Scientist: A phenylalanine juts from a helix at this site on our target, a carrier domain-containing protein from Pseudomonadota.

The target sequence is MNETIRDLLAKFGALPVTMDQIADDADLYAAGLSSFASVQLMLGIEDAFDIEFPDNLLNRKSFASIVAIEKTVGMILDSRKVA

The starting 64-residue minibinder is SPKYEGMSDEETAEAMAKEFVPQYFAELRRNGESDERYSRETVFRKAKILLFNLLFPERAAAAQ

In silico complex, binder last:
Amino acid sequence: MNETIRDLLAKFGALPVTMDQIADDADLYAAGLSSFASVQLMLGIEDAFDIEFPDNLLNRKSFASIVAIEKTVGMILDSRKVA
Amino acid sequence: SPKYEGMSDEETAEAMAKEFVPQYFAELRRNGESDERYSRETVFRKAKILLFNLLFPERAAAAQ
């Protein structure tokens, strides 16, 4: 999961640093993630993990860090297994 | 931004989402990727929600 998210960030994030310079808990918006790059990243994550973010998770908190993305994606994947 | 002057927060997010949609599909075509996963309407809806919550966090907090 972590490596896939870092690959998507490298592809869509337009960040001024390499992915190995970003800690898992680093604030991505403070690192330079733009609003349009956030939307591109969100759609890329949905495609890569074959998920859809529920509307109430389409917010800054869900995409604020690699850890936040991993947590949110994991919750969505777990909800499909239960359903 | 003077581009969105006189718009409500919701209208601003909508205008930005309208700008995003063609860029998203253009990027897919540029990369040789399939554009079958989402309709334009679906990309617009998702983009508008996320953009609103990113650009106007005080209103997003009040709306949640």
């Amino acid at each position: 999961m972590n490596e896939t998210i870092r690959d998507l960030l490298a592809k869509f994030g337009a960040l001024p640093v390499t992915m190995d310079q970003i800690a898992d808990d680093a604030d991505l918006y403070a690192a330079g993630l733009s609003s349009f790059a956030s939307v591109q990243l969100m759609l890329g994550i949905e495609d890569a993990f074959d998920i859809e973010f529920p509307d109430n998770l389409l917010n800054r908190k869900s995409f604020a860090s690699i850890v936040a993305i991993e947590k949110t994606v994991g919750m969505i994947l777990d909800s499909r297994k239960v359903a | 931004s003077p581009k969105y002057e006189g718009m409500s927060d919701e209208e601003t997010a909508e205008a930005m989402a309208k700008e995003f949609v063609p860029q998203y599909f253009a990027e897919l075509r540029r990369n040789g990727e399939s554009d079958e996963r989402y309709s334009r309407e679906t990309v617009f809806r998702k983009a508008k929600i996320l953009l609103f919550n990113l650009l106007f966090p005080e209103r997003a907090a009040a709306a949640q």

How do they meet?

Colleague: Every structure and effect on binding here is computed rather than measured. That phenylalanine is target F36, and the binder's first helix covers it along with V39, Q40 and L43. A binder loop meets the target's acidic E46, D47 and D50, while the second helix lies across target M42 and L58.

Scientist: What happens with the binder mutations M16L, Y24L and L51N?

Colleague: The design ranks lower. Binder L24 reaches more of the target helix than tyrosine does, but positions 16 and 51 lose target F36, and binder F20 loses target Q40 and L43. Polar asparagine probably suits this greasy patch poorly.

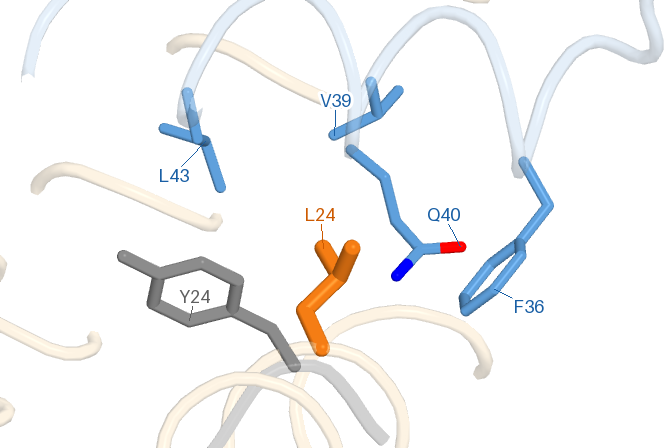
Y24L beside target F36, V39, Q40 and L43, with the old side chain gray, the new one orange and target residues blue. Here and below, any dashes link polar atoms that lie close in one sampled model; some don't hold up in repeat predictions, and the text doesn't count them.

Scientist: And M16L with N53Q and L55R?

Colleague: These are predicted to be neutral. Binder L16 keeps target F36 this time. Glutamine 53 stays against target N59 but gives up the hydrogen bond to L58's backbone, and position 55 has little contact to lose.

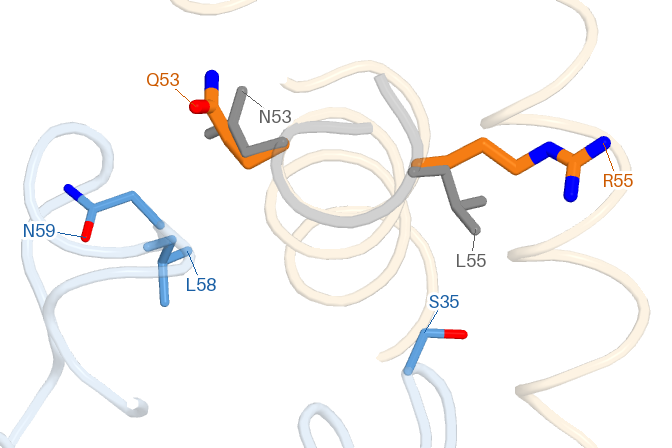
N53Q and L55R near target S35, L58 and N59.

Scientist: How about F20H, Y38D and K46R?

Colleague: They are expected to reduce affinity sharply. Binder F20 spans target F36, V39, Q40 and L43, whereas histidine keeps only F36. In the loop, aspartate trades tyrosine's hydrogen bond to target E46 for likely repulsion from E46 and E52. Binder R46 forms salt bridges with both acids, apparently without compensating.

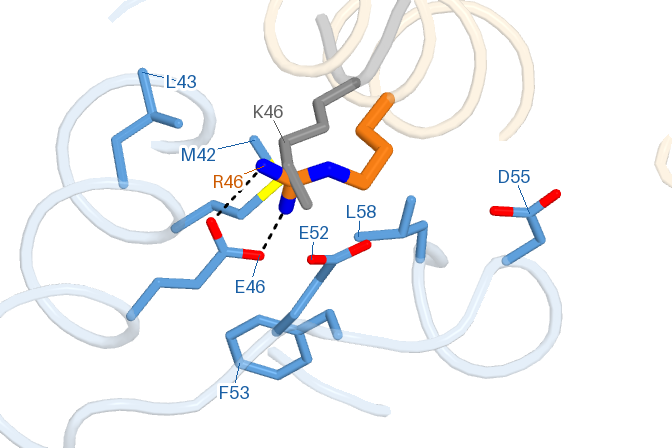
K46R among target E46, E52 and L58.

Scientist: What do Y24T, E27H and V43W do?

Colleague: The design is expected to be a weaker binder. The histidine gains target F12 and the tryptophan target M42, yet binder M16 leaves target F36, and binder F20 loses target V39 and Q40. The added contacts may come at the expense of central packing.

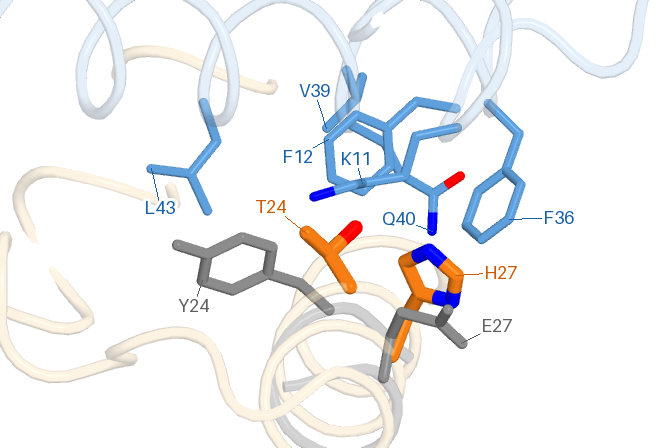
Y24T and E27H near target F12, Q40 and L43.

Scientist: Suppose we make K46H, L50I and L55S in the second helix.

Colleague: That is predicted to be harmless, though no gain. Histidine replaces the salt bridge to target E46 with a hydrogen bond. Isoleucine touches less than leucine but retains target V39, M42 and L58, which may be enough. The serine makes no lasting contact.

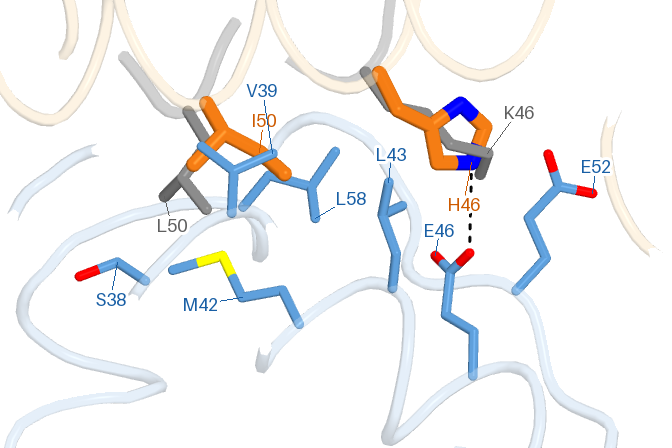
L50I and K46H by target V39, M42, E46 and L58.

Scientist: What about Y24E, L50D and Q64I?

Colleague: The design ranks far lower, and no reliable bound arrangement emerges. Binder L50 ordinarily sits among target V39, M42, L58 and F63, where burying a charge should be costly. Glutamate also replaces the ring lying on target L43, so the blame could be shared.

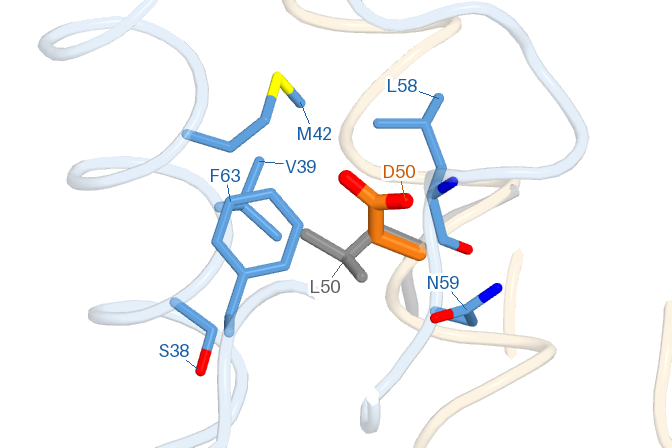
L50D, overlaid on the earlier design's pose, with target V39, M42, L58 and F63.

Scientist: And Q23A, A47R and N53L?

Colleague: These are predicted to be strongly deleterious, again with an uncertain placement. Leucine's side chain cannot make asparagine's hydrogen bond to the target L58 backbone, alanine offers target F36 less surface, and arginine may crowd target V39. All of that is inferred from the starting structure.

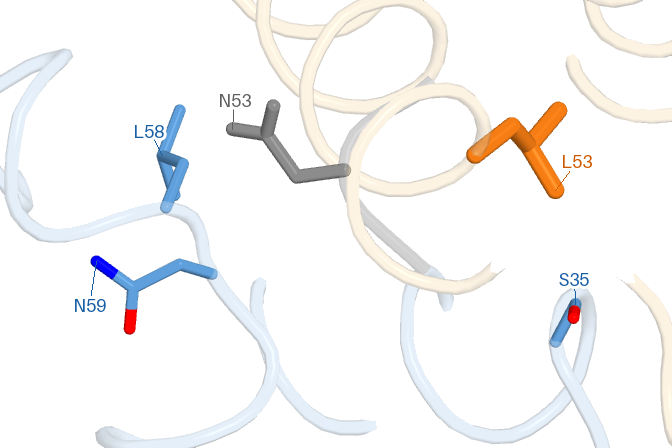
N53L, superimposed on the earlier design's pose, near target S35, L58 and N59.

Scientist: How do E19P, I49L and L51F fare?

Colleague: The design ranks about level with the running best. Binder L49 still lies against target D55 and L58, and binder F51 against target S35, F36 and V39, so these hydrophobic swaps seem to fit. Position 19 only grazes target F36 either way.

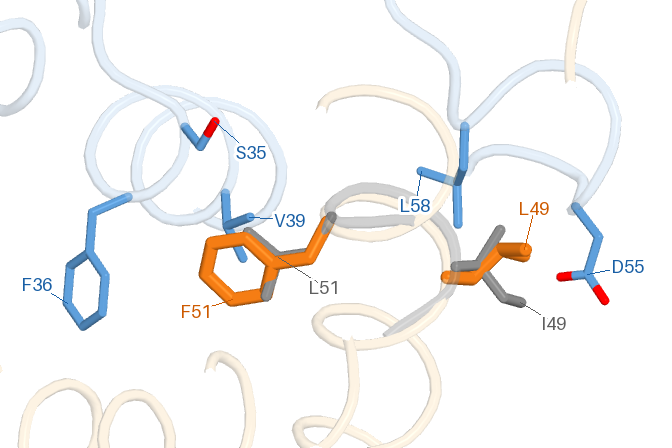
L51F and I49L beside target F36, V39, D55 and L58.

Scientist: What follows from F20H, E27H and R37D?

Colleague: A much weaker binder is expected. Histidine 20 again keeps only target F36. Binder R37 normally hydrogen-bonds to the target backbone at E46 and I51 and pairs with D50. Aspartate loses all this and sits near the like-charged target D47. Histidine 27 reaches target F12, evidently no remedy.

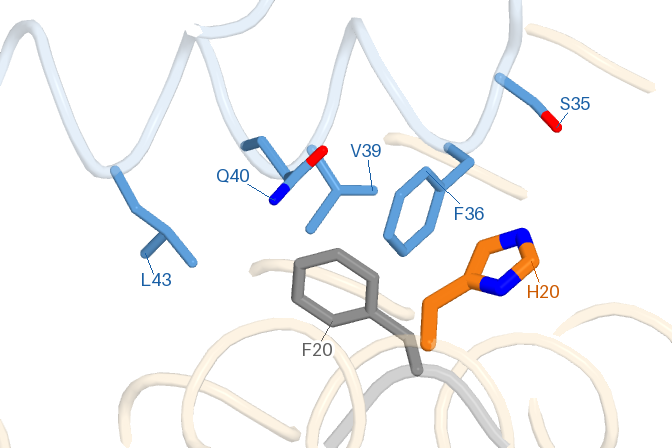
F20H with target F36, V39, Q40 and L43.

Scientist: And F20L, E33D and R37E?

Colleague: They are predicted to be harmful. Leucine holds target F36 and V39 but misses Q40 and L43, and binder E37 faces the acidic target D47 and D50. Binder D33 preserves the salt bridge to target K11, making the other two mutations likelier causes.

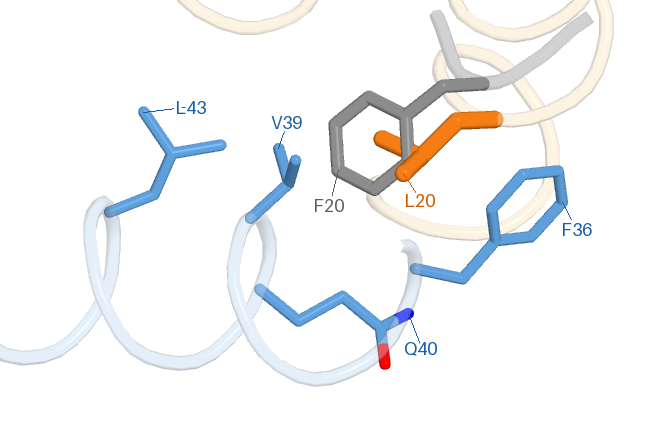
F20L with target F36, V39, Q40 and L43.

Scientist: What if L51F comes with E19D and I49E?

Colleague: Affinity is expected to stay about the same, so the start remains the running best. Phenylalanine again preserves leucine's contacts, and aspartate rests on target F36. Binder E49 loses target D55 but keeps L58, suggesting this position tolerates a charge.

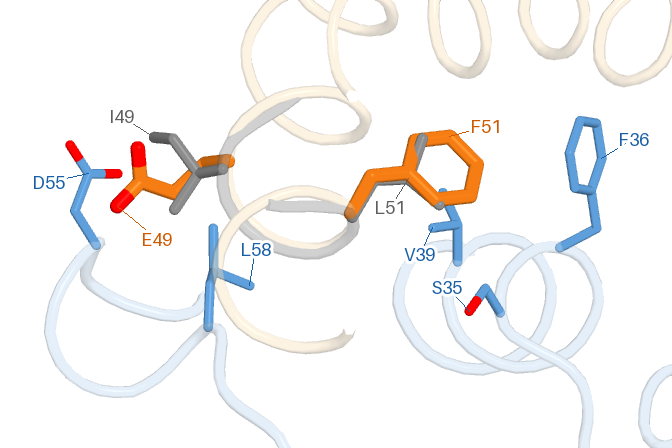
L51F and I49E near target F36, V39, D55 and L58.

Scientist: How about T42Q, L51I and L54V in the second helix?

Colleague: This design ranks higher and becomes the running best. Isoleucine keeps target S35, F36 and V39. Valine stays on target Y29 and S35 and adds a backbone hydrogen bond to R60. Binder Q42 makes no stable contact, but nearby binder K46 and A47 settle against the target, so the helix may seat better overall.

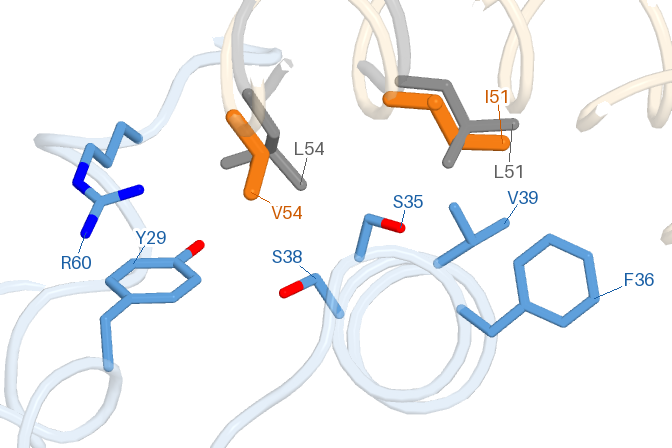
L54V and L51I with target Y29, S35, F36, V39 and R60.

Scientist: On that background, what do K46R, L50F and R59E do?

Colleague: They are expected to enhance affinity, and all are carried forward. Arginine keeps the salt bridge to target E46, drops the one to E52 and hydrogen-bonds to the target F53 backbone. Phenylalanine touches the same residues as leucine, perhaps filling that hydrophobic pocket more fully. Binder position 59, in the third helix, stays out of contact.

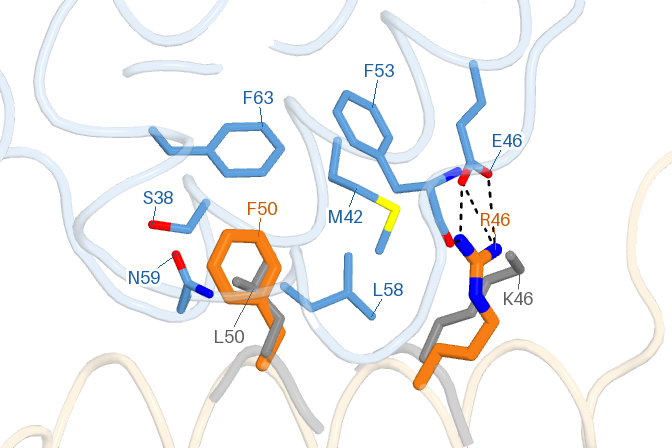
L50F and K46R among target M42, E46, F53, L58 and F63.

Scientist: Then Y24N, V54L and L55H?

Colleague: Together they are predicted to be very harmful. Asparagine and histidine gain hydrogen bonds to target Q40 and S35, respectively, but position 24 leaves target L43 and position 54 loses its backbone bond to target R60. The binder loop also loses polar links to target K11 and E46. The new bonds seem a poor exchange.

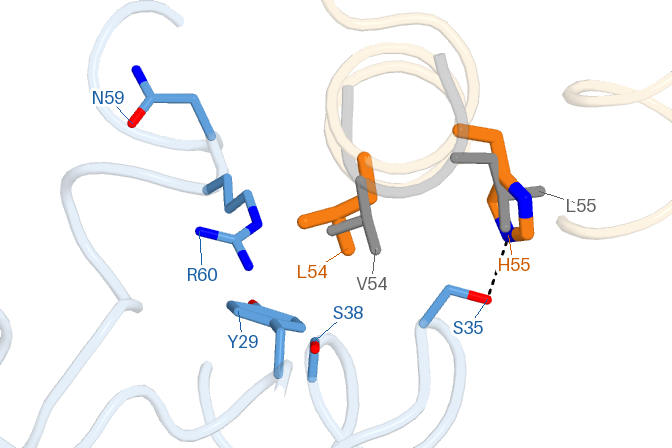
V54L and L55H near target Y29, S35 and R60.

Scientist: And V54L with D9P and E27R?

Colleague: That combination is predicted to be beneficial and becomes the running best. Where glutamate has no regular partner, binder R27 lies on target F12 and Q40 and hydrogen-bonds to the K11 backbone. Leucine keeps valine's packing without the backbone bond, and the proline is off the interface. No mutation is isolated, so credit is uncertain.

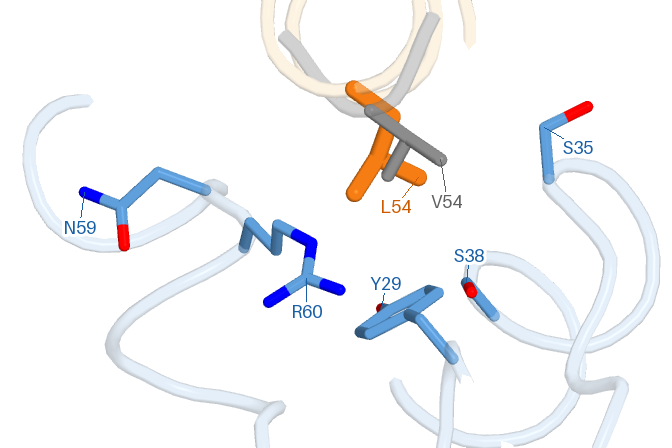
V54L beside target Y29, S35 and R60.

Scientist: What comes of Y38H, I51V and L54K?

Colleague: The design ranks far lower. The smaller valine loses target F36 and only brushes V39. Lysine hydrogen-bonds to target S35 but brings positive charge close to R60. Histidine retains tyrosine's partners, so the contacts point more toward lost packing and repulsion.

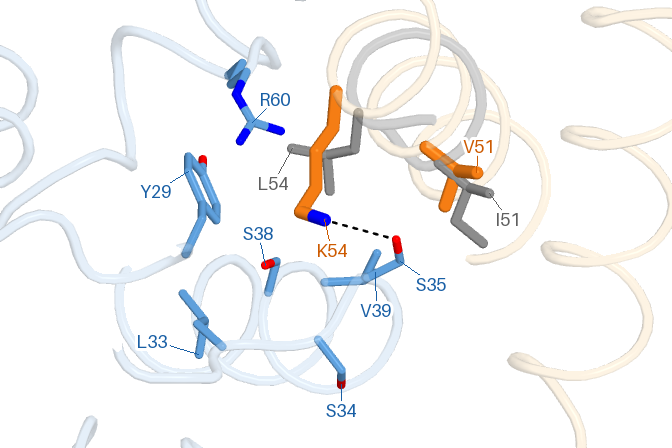
L54K and I51V with target Y29, S35, V39 and R60.

Scientist: How about F20L, Y38W and F50Y?

Colleague: These are expected to reduce affinity greatly. Leucine again falls short of target Q40 and L43, and tryptophan loses target L43 and the hydrogen bond to E46. Binder Y50 keeps the pocket contacts and bonds to target Y29, though burying its hydroxyl may carry a cost.

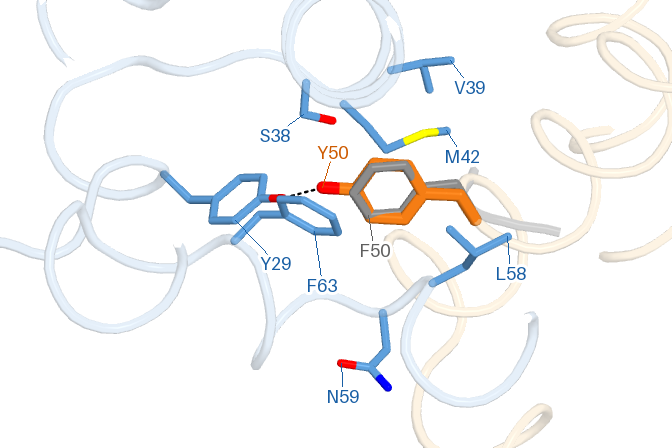
F50Y among target Y29, M42, L58 and F63.

Scientist: And Y24F, R27G and L54I?

Colleague: They are predicted to be neutral and are not kept. Phenylalanine holds target L43 but not Q40, isoleucine holds target Y29 and S35 but not R60, and glycine loses all of arginine's contacts. The contacts don't explain why this costs so little, and it cautions against crediting binder R27 alone for the earlier gain.

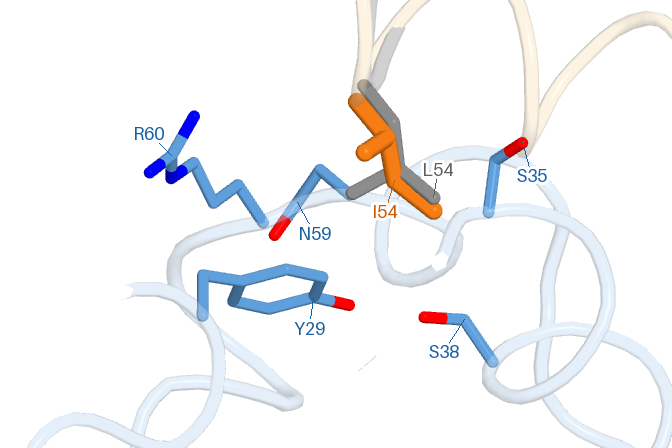
L54I near target Y29, S35 and R60.

Scientist: Which design is best overall?

Colleague: The one carrying D9P, E27R, T42Q, K46R, L50F, L51I and R59E, with position 54 back at leucine. It ranks far higher than the start, and its interface is predicted with confidence.

Its sequence is SPKYEGMSPEETAEAMAKEFVPQYFARLRRNGESDERYSREQVFRRAKIFIFNLLFPEEAAAAQ

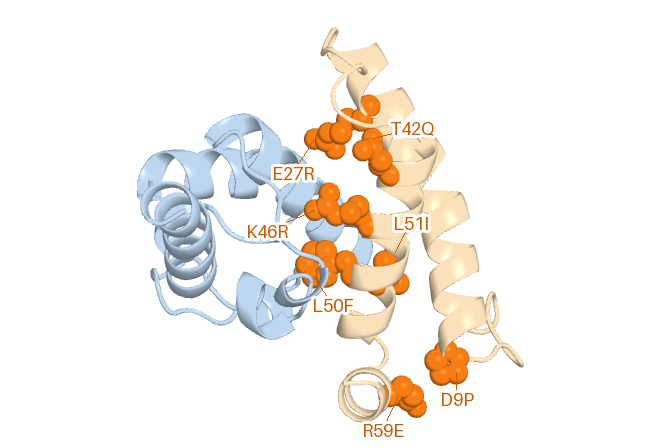
The whole final complex, with the target pale blue, the binder pale orange and side chains that differ from the start as orange spheres.

Scientist: So what does this target want from a binder?

Colleague: Because the mutations come in groups, these are inferences. In the binder's first helix, the predictions favor phenylalanine at 20, spanning target F36 to L43, and an aromatic ring at 24 over target L43. In the loop they favor binder R37 and Y38 against the target's acidic patch, supported by a hydrogen-bond donor such as arginine at 46. Along the second helix they favor hydrophobic side chains: phenylalanine at 50 in the pocket around target M42, L58 and F63, something larger than valine at 51, and an aliphatic residue at 54.

They disfavor acids at binder positions 37, 38 and 50, smaller side chains at 20 and 24, and lysine beside target R60. Extra hydrogen bonds do not appear to make up for lost central packing.